# Side-chain replacements in a minibinder against a metallophosphoesterase

Target, a metallophosphoesterase from Saccharicrinis aurantiacus (possibly one domain): MLIQYCSDIHLEFVQNRLFLDKNPIKPIGEILVLAGDITYWGKKHFKYSFFDYISEHFKAVYYVPGNHEFYSGKDLRLLDNEVYEPIRDNVFLVNNKVVTLDDVGLFFSTLWSEIPISKSLIVESNINDFHKIKYRSKKLNTNIFNALHKVSLQFLSSAITSSKMNKKVILVTMYQVYYAILISTKIQILVRHLYLNSFH

Starting minibinder, 82 residues: SEDRKELLKEVKDIVKEFKGHPEVLKDLEPLLKELEKAIKTDDADLFKQTVKDAMKIYDKYRQTGQGQKILPIVLIVMVAAN

Here is the predicted structure of the unmutated complex.
């Protein structure tokens, strides 16, 4: 099984939709993973032709929401629990969810960056997430952001240790995409730097 | 298994990057020994404890500049425990 991934295509901008209409993603893998910042969360945004294209050209698609998905006004509390929402027959929005495909375990969690409290004021002032996103109808702050990071880690810890043995374990997060491949007896972890919402 | 031995090697390589941080090494070296023992004995309860101990170490350092470097160790230990 070959897994393909993409992120950061921002379909809320018409220019990006037009570009992808002329330059569609080539289907190399059987499974497509959308690792955050694809579009705004909402039924009207999920109607874009991009979703028809990937539905037709991939066996299944799993879409992990990132921070940009919440800029349309969806409340971040939606990430408190498991997300499993169909966008098409074979396209799913997922968070805190395990999908097992034969001998491959796919573990989906946004797993946002940890932000040191010492940087709270500068991060909250300079990063749009803290101006655009709400959690339980209140403005997002670093304490909430870091609590969601902890929730994601607790999900991953529980889900991975309680899952049946998989030949391949793949962690899909908005912050980083990790591949752990058990090739009979091998594990390969790929760290891909998609977005870092932190000051180090 | 051979996969778990490769994961242990990856953790060891990451731990070496803390040579300038002896306080972190004092926490990470016992974790490495615990993971090594869990792999050798294939002890499911010891793997669960190793995950818990990795999470505790991460919690201790998550607000520091070392937290982001420790996170990969935690994730690798979780995978090894699978």
């Amino acid at each position: 099984m070959l897994i393909q991934y993409c992120s950061d295509i921002h379909l809320e901008f018409v220019q990006n939709r037009l570009f992808l209409d002329k330059n569609p993603i080539k289907p190399i893998g059987e499974i497509l993973v959308l690792a955050g910042d694809i579009t705004y969360w909402g039924k009207k945004h999920f109607k874009y032709s991009f979703f028809d294209y990937i539905s037709e050209h991939f066996k299944a698609v799993y879409y992990v929401p990132g921070n940009h998905e919440f800029y349309s006004g969806k409340d971040l509390r939606l990430l408190d629990n498991e997300v499993y929402e169909p966008i098409r027959d074979n396209v799913f929005l997922v968070n805190n969810k395990v999908v097992t495909l034969d001998d491959v375990g796919l573990f989906f969690s946004t797993l946002w960056s940890e932000i040191p409290i010492s940087k709270s004021l500068i991060v909250e002032s300079n990063i749009n997430d803290f101006h655009k996103i709400k959690y339980r109808s209140k403005k997002l702050n670093t304490n909430i952001f870091n609590a969601l990071h902890k929730v994601s880690l607790q999900f991953l810890s529980s889900a991975i240790t309680s899952s049946k043995m998989n030949k391949k374990v793949i962690l899909v997060t908005m912050y980083q995409v990790y591949y752990a491949i058990l090739i009979s007896t091998k594990i390969q972890i790929l760290v891909r730097h998609l977005y870092l919402n932190s000051f180090h | 298994s051979e996969d778990r031995k490769e994961l242990l090697k990856e953790v060891k390589d990451i731990v070496k990057e803390f040579k300038g941080h002896p306080e972190v090494l004092k926490d990470l070296e016992p974790l490495l020994k615990e993971l090594e023992k869990a792999i050798k004995t294939d002890d499911a309860d010891l793997f669960k404890q190793t995950v818990k101990d990795a999470m505790k170490i991460y919690d201790k350092y998550r607000q520091t500049g070392q937290g982001q470097k420790i996170l990969p160790i935690v994730l690798i230990v979780m995978v090894a425990a699978n």

The site combined a hydrophobic surface, including target Leu153, Leu156, Ile160, Val169 and Leu171, with a polar edge around Glu114 and His149. Binder helices 3 and 4 lay across it. All structures and binding changes were computed by a model, and none was measured. Each variant was built on and compared with the baseline, the best design so far.

## The polar edge and hydrophobic surface

The first variant carried Val51→Thr/Arg62→Tyr. Binder Val51 had touched target Thr161, while Arg62 formed a salt bridge with target Glu114 and a hydrogen bond to the Asn146 backbone. With both replacements in place, predicted binding was weaker. Tyr62 rested against target Glu114 and Lys150 without those bonds, and Thr51 only grazed target Ser157. Losing the charge pairing may have contributed.

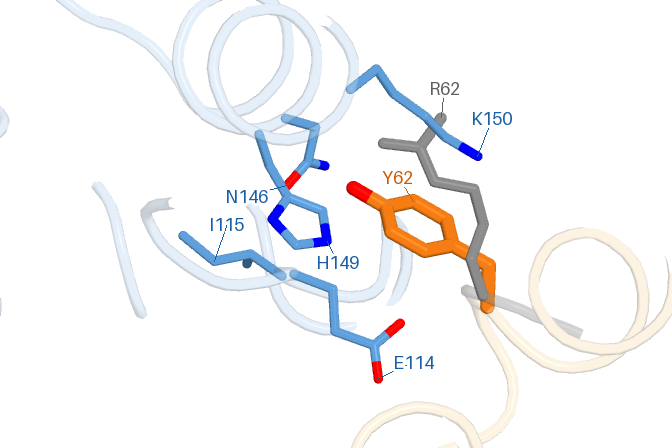
Arg62→Tyr near target Glu114, Asn146 and Lys150, with the old side chain gray, the new one orange and target residues blue. The close-ups each come from a single predicted structure, whose polar contacts are dashed; the description keeps to bonds found in a majority of the models.

In Leu7→Val/Leu75→Glu, binder Leu7 had lacked a persistent contact, whereas Leu75 lay against target Leu171. Predicted affinity fell sharply, and no reliable binding arrangement emerged. The cost of burying a carboxylate on a hydrophobic surface was a likely cause.

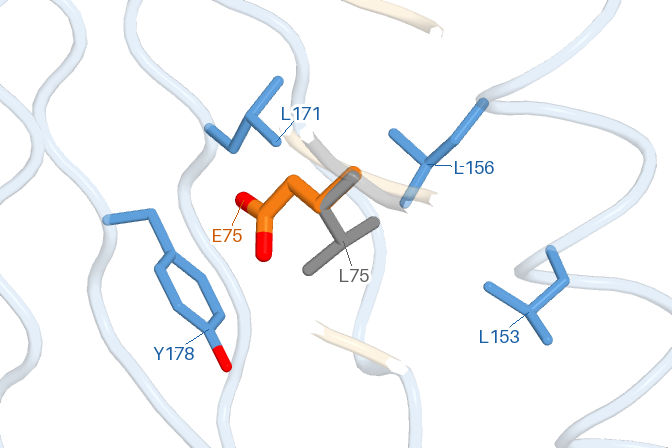
Leu75→Glu overlaid on the earlier pose, near target Leu153, Leu156 and Leu171.

Lys37→Asp/Tyr58→Lys changed a noncontacting position in binder helix 2 and a helix 3 tyrosine that touched target His149 and Leu153. With this pair, the binder's modelled hold tightened, and the variant became the baseline. In a shifted pose, Lys58 kept the hydrogen bond to His149 and the packing against Leu153, and took over the Glu114 salt bridge from binder Arg62. Lysine plausibly suited this boundary by combining a nonpolar stem with a charged tip, although its effect was not isolated.

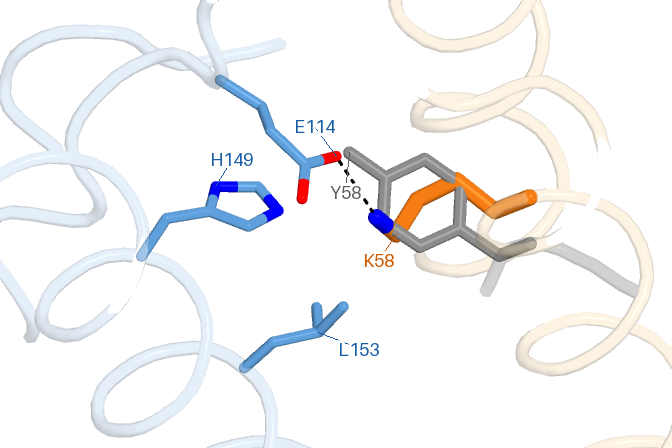
Tyr58→Lys beside target Glu114, His149 and Leu153.

## The start of helix 4 and the preceding loop

Before Lys69→Arg/Pro72→Gly, binder Lys69 had no regular partner and Pro72 just brushed target Val177. The computed outcome was a greatly destabilized complex. Neither new residue engaged the target, and the binder shifted, separating its Leu75 from target Leu171 and its Met78 from target Leu153. Proline may have maintained a local shape that flexible glycine could not.

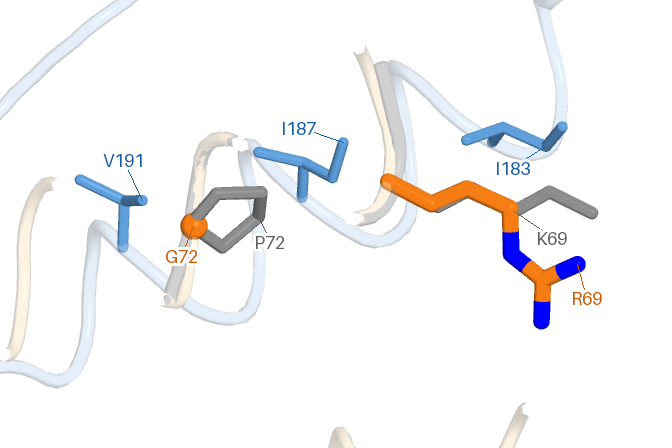
Lys69→Arg/Pro72→Gly near target Ile183, Ile187 and Val191, with the old binder overlaid on the new pose.

Arg62→Gln/Pro72→Lys replaced the same proline and the loop arginine resting against target Glu114. With these in place, expected binding was far weaker than for the baseline. Gln62 still touched Glu114, but Lys72 found no partner, and binder Gln68 lost its hydrogen bond to the Glu114 backbone as the pose moved. This was again consistent with a structural role for proline.

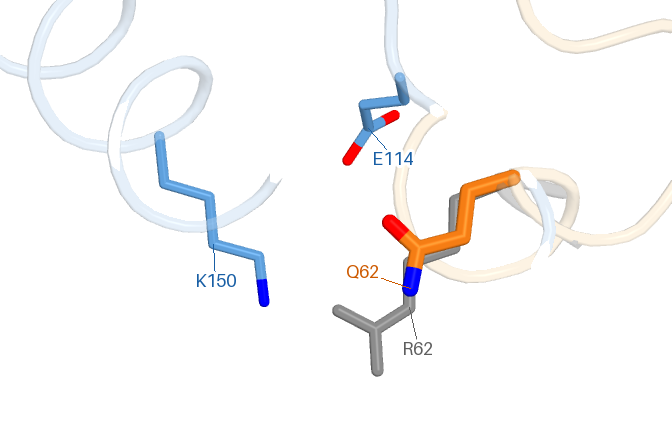
Arg62→Gln beside target Glu114 and Lys150.

## Helices 1 and 4 and the supporting scaffold

Asp3→Trp/Leu46→Lys/Gln68→Asn came next. Binder Asp3 had skimmed target Lys167, Leu46 had no lasting contact, and Gln68 bonded to the target Glu114 backbone. Predicted affinity rose, and all three replacements were carried forward. In the adjusted pose, Trp3 lay against target Lys186, Asn68 kept the backbone bond while touching target Ser113, and binder Arg62 regained its salt bridge. The broad indole ring or the shorter amide may have improved the fit.

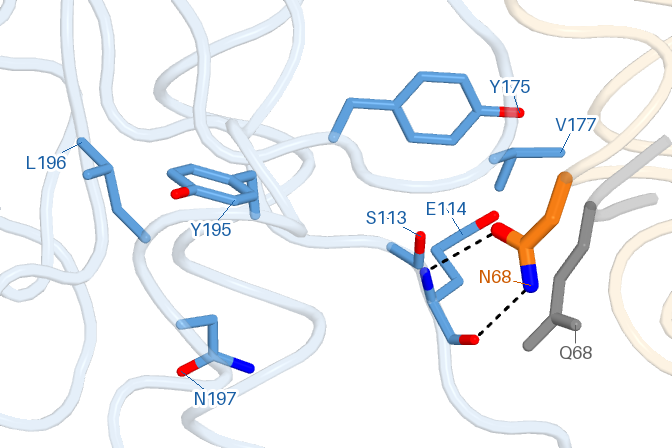
Gln68→Asn near target Ser113, Glu114 and Tyr175.

Asn68→Leu/Pro72→Val removed that amide along with the proline, which now sat against target Tyr175 and Tyr178. The modelled hold loosened greatly, and the binder could not be placed with confidence. Leucine's inability to form side-chain hydrogen bonds and the loss of proline's shape were both plausible causes.

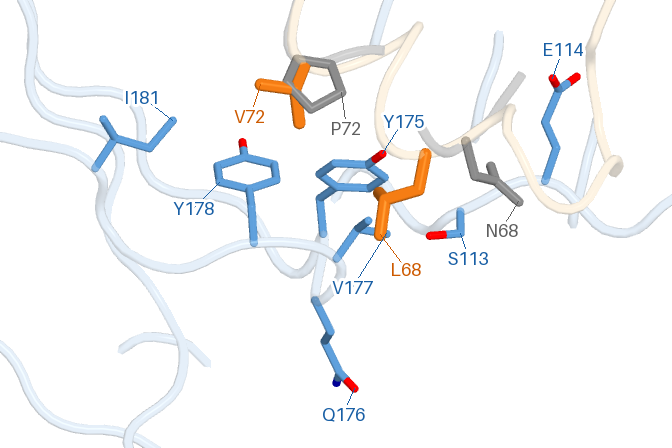
Asn68→Leu/Pro72→Val overlaid on the earlier pose, near target Ser113, Glu114, Tyr175 and Tyr178.

In Trp3→Met/Glu6→Leu/Met78→His, binder Trp3 had touched target Lys186, Glu6 had hydrogen-bonded to target Thr185, and Met78 had nestled among target Leu153, Leu156, Ser157 and Ile160. The predicted result was a much less stable complex. Met3 moved to target Ser184 and Leu6 disengaged, while His78 bonded to Ser157 but left the leucines. That polar bond probably did not repay the lost packing and helix 1 contacts.

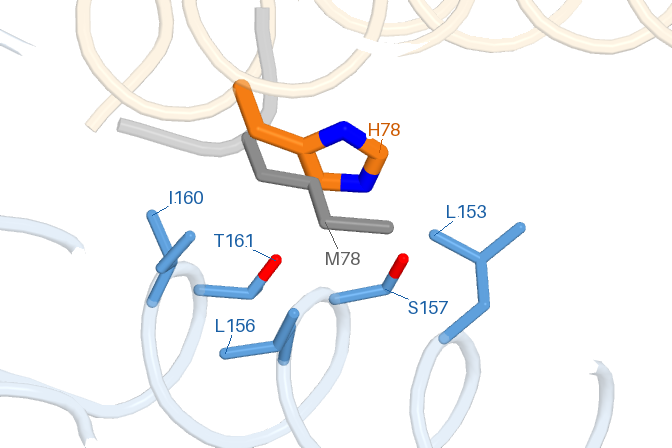
Met78→His among target Leu153, Leu156, Ser157 and Ile160.

Pro30→Ala/Phe47→Leu altered positions in binder helices 2 and 3 that had no sustained target contact. With the pair in place, computed binding was stronger, giving a new baseline. Both positions stayed off the interface, while binder Leu75 gained contact with target Ile189. The contacts explained little, though alanine's helix preference or core repacking might have helped.

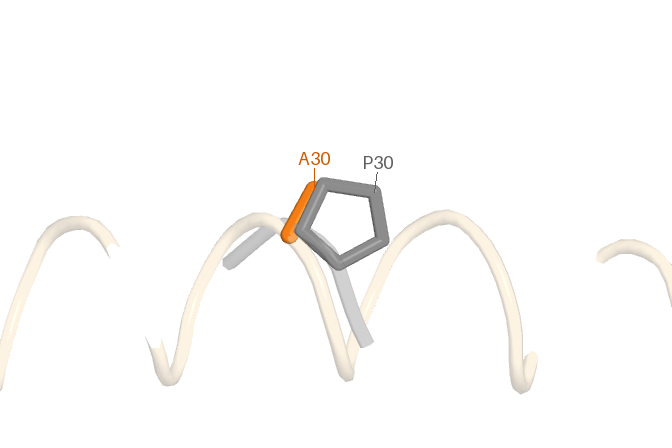
Pro30→Ala, with no target residue close enough to be drawn.

## The hydrophobic face and the C-terminus

Before Leu75→Tyr/Asn82→Leu, binder Leu75 touched target Leu171 and Ile189, and Asn82 hydrogen-bonded to target Asn166, Lys186 and the Ile160 backbone. Through these replacements, predicted affinity fell steeply. Tyr75 moved to target Leu111, Leu153 and Met174, Leu82 made only packing contacts, and helix 1 lost interactions. The bulkier ring and missing amide may have displaced the binder.

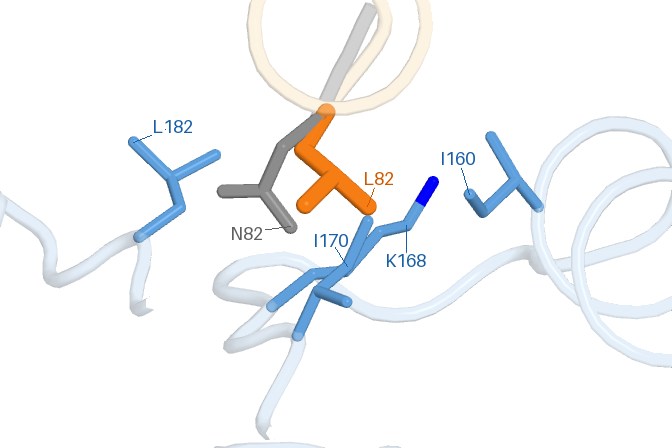
Asn82→Leu near target Ile160, Lys168 and Ile170, with the old binder overlaid on the new pose.

Glu10→Asp/Leu75→Asp changed the same leucine and a binder glutamate lying against target Leu182. The computed hold loosened severely, with no dependable pose. As with glutamate earlier, an acid at position 75 probably conflicted with the nonpolar surroundings.

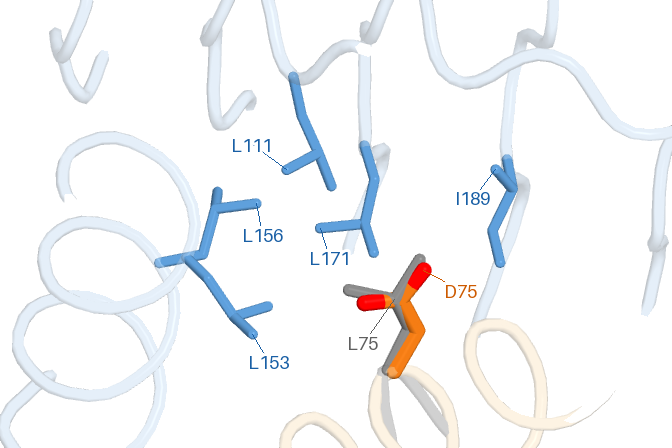
Leu75→Asp overlaid on the earlier pose, near target Leu153, Leu171 and Ile189.

Lys58→Tyr/Ala81→Leu replaced the lysine paired with target Glu114 and an alanine lightly touching target Thr161. In the model, this strongly destabilized the complex. Tyr58 hydrogen-bonded to target Glu114 and His149 without a salt bridge, Leu81 reached target Ile160 and Thr161, and helix 1 lost contacts as the pose shifted. Both lost charge and added bulk could have mattered.

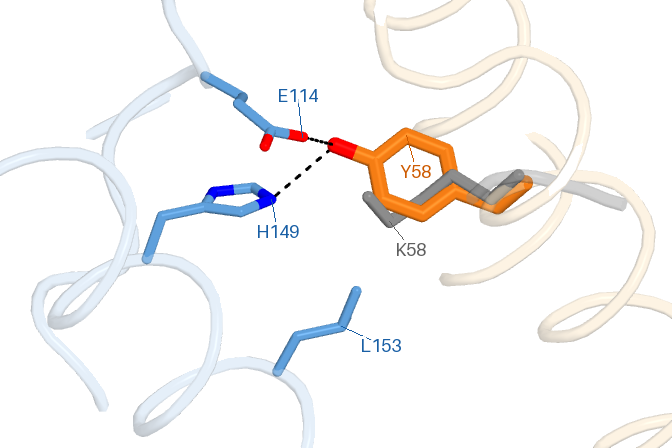
Lys58→Tyr beside target Glu114, His149 and Leu153.

In Glu6→Lys/Val79→Arg, binder Glu6 had bonded to target Thr185, and Val79 had fitted against target Val169, Lys186 and Ile187. With these replacements, predicted binding was far weaker, and no trustworthy pose was found. A long, charged arginine likely fitted poorly in valine's largely nonpolar niche, and Lys6 may have disrupted the Thr185 bonds.

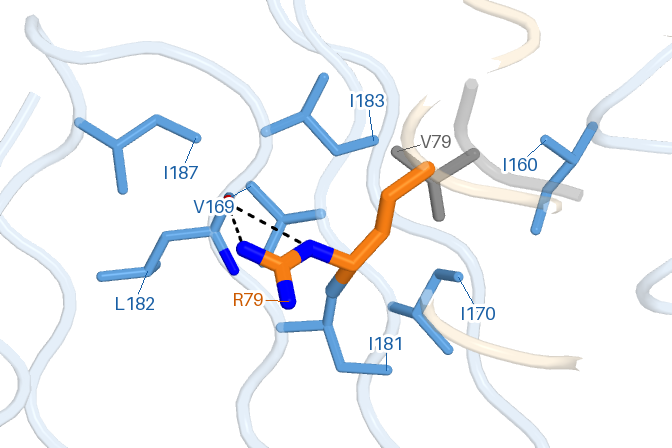
Val79→Arg near target Ile160, Val169 and Ile187.

## The target helix bearing His149 and Leu153

Before Val51→Glu/Leu71→Ile, binder Val51 grazed target Ser157 and Thr161, and Leu71 contacted target Leu153 and Tyr175. Expected affinity dropped sharply. Glu51 remained peripheral, Ile71 met target His149 instead, and helix 1 contacts were lost. Isoleucine's branching near the backbone may have spoiled the fit, though the new charge could also have contributed.

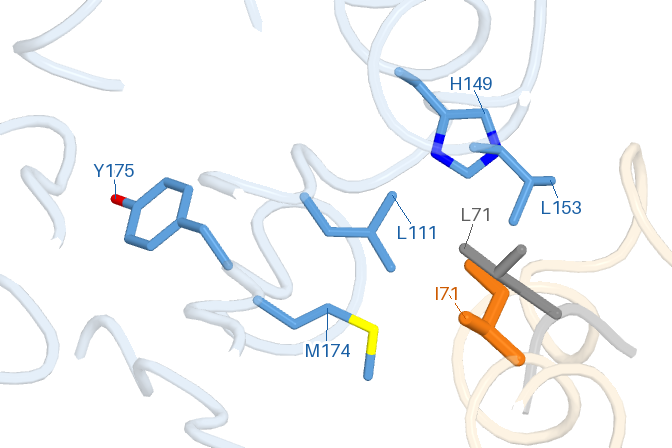
Leu71→Ile near target His149, Leu153 and Tyr175.

Lys58→Tyr/Arg62→Lys exchanged the binder residues that formed salt bridges with target Glu114. With this pair, the modelled hold loosened. Lys62 preserved its bridge, but Tyr58 contacted only target His149 and Leu153, and binder Asn68 lost its bond to the Glu114 backbone. Together with the earlier variants, this suggested a preference for positive charge at position 58.

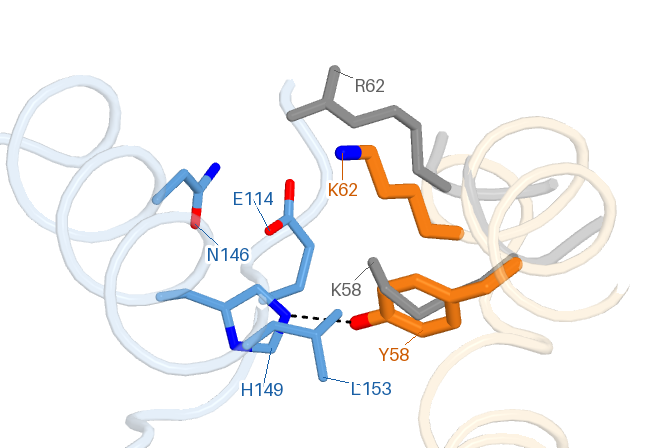
Lys58→Tyr/Arg62→Lys near target Glu114, His149 and Leu153.

## The whole interface

The best design carried Asp3→Trp/Pro30→Ala/Lys37→Asp/Leu46→Lys/Phe47→Leu/Tyr58→Lys/Gln68→Asn and was predicted to bind far better than the starting design.

Its sequence was: SEWRKELLKEVKDIVKEFKGHPEVLKDLEALLKELEDAIKTDDADKLKQTVKDAMKIKDKYRQTGQGNKILPIVLIVMVAAN

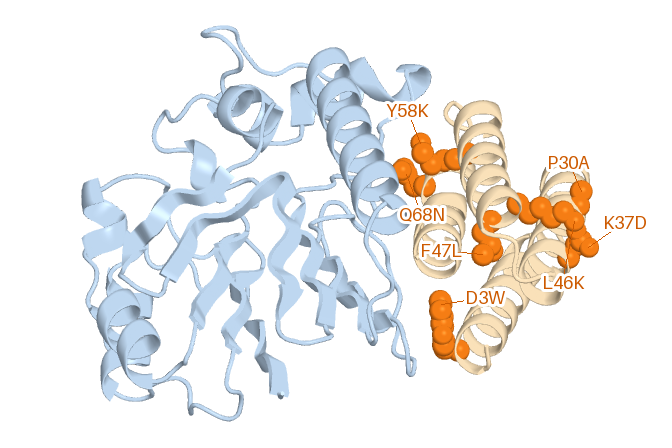
The final complex, with the target pale blue, the binder pale orange and side chains that differ from the start as orange spheres.

The predictions favored a nonpolar face on binder helix 4, with Leu71, Leu75, Met78 and Val79 covering the target's hydrophobic surface and Pro72 against target Tyr175. At the polar edge, they favored positive side chains at binder positions 58 and 62 and a small amide at 68, all directed at target Glu114. Binder Trp3, Glu6 and Asn82 added aromatic packing and hydrogen bonds around target Thr185 and Lys186.

The predictions argued against charged or polar residues on the hydrophobic face, extra bulk at binder positions 75 and 81, isoleucine at 71, and the removal of Pro72 or the hydrogen-bonding groups at 6, 68 and 82. Because every variant combined replacements, these preferences for individual positions remained inferences.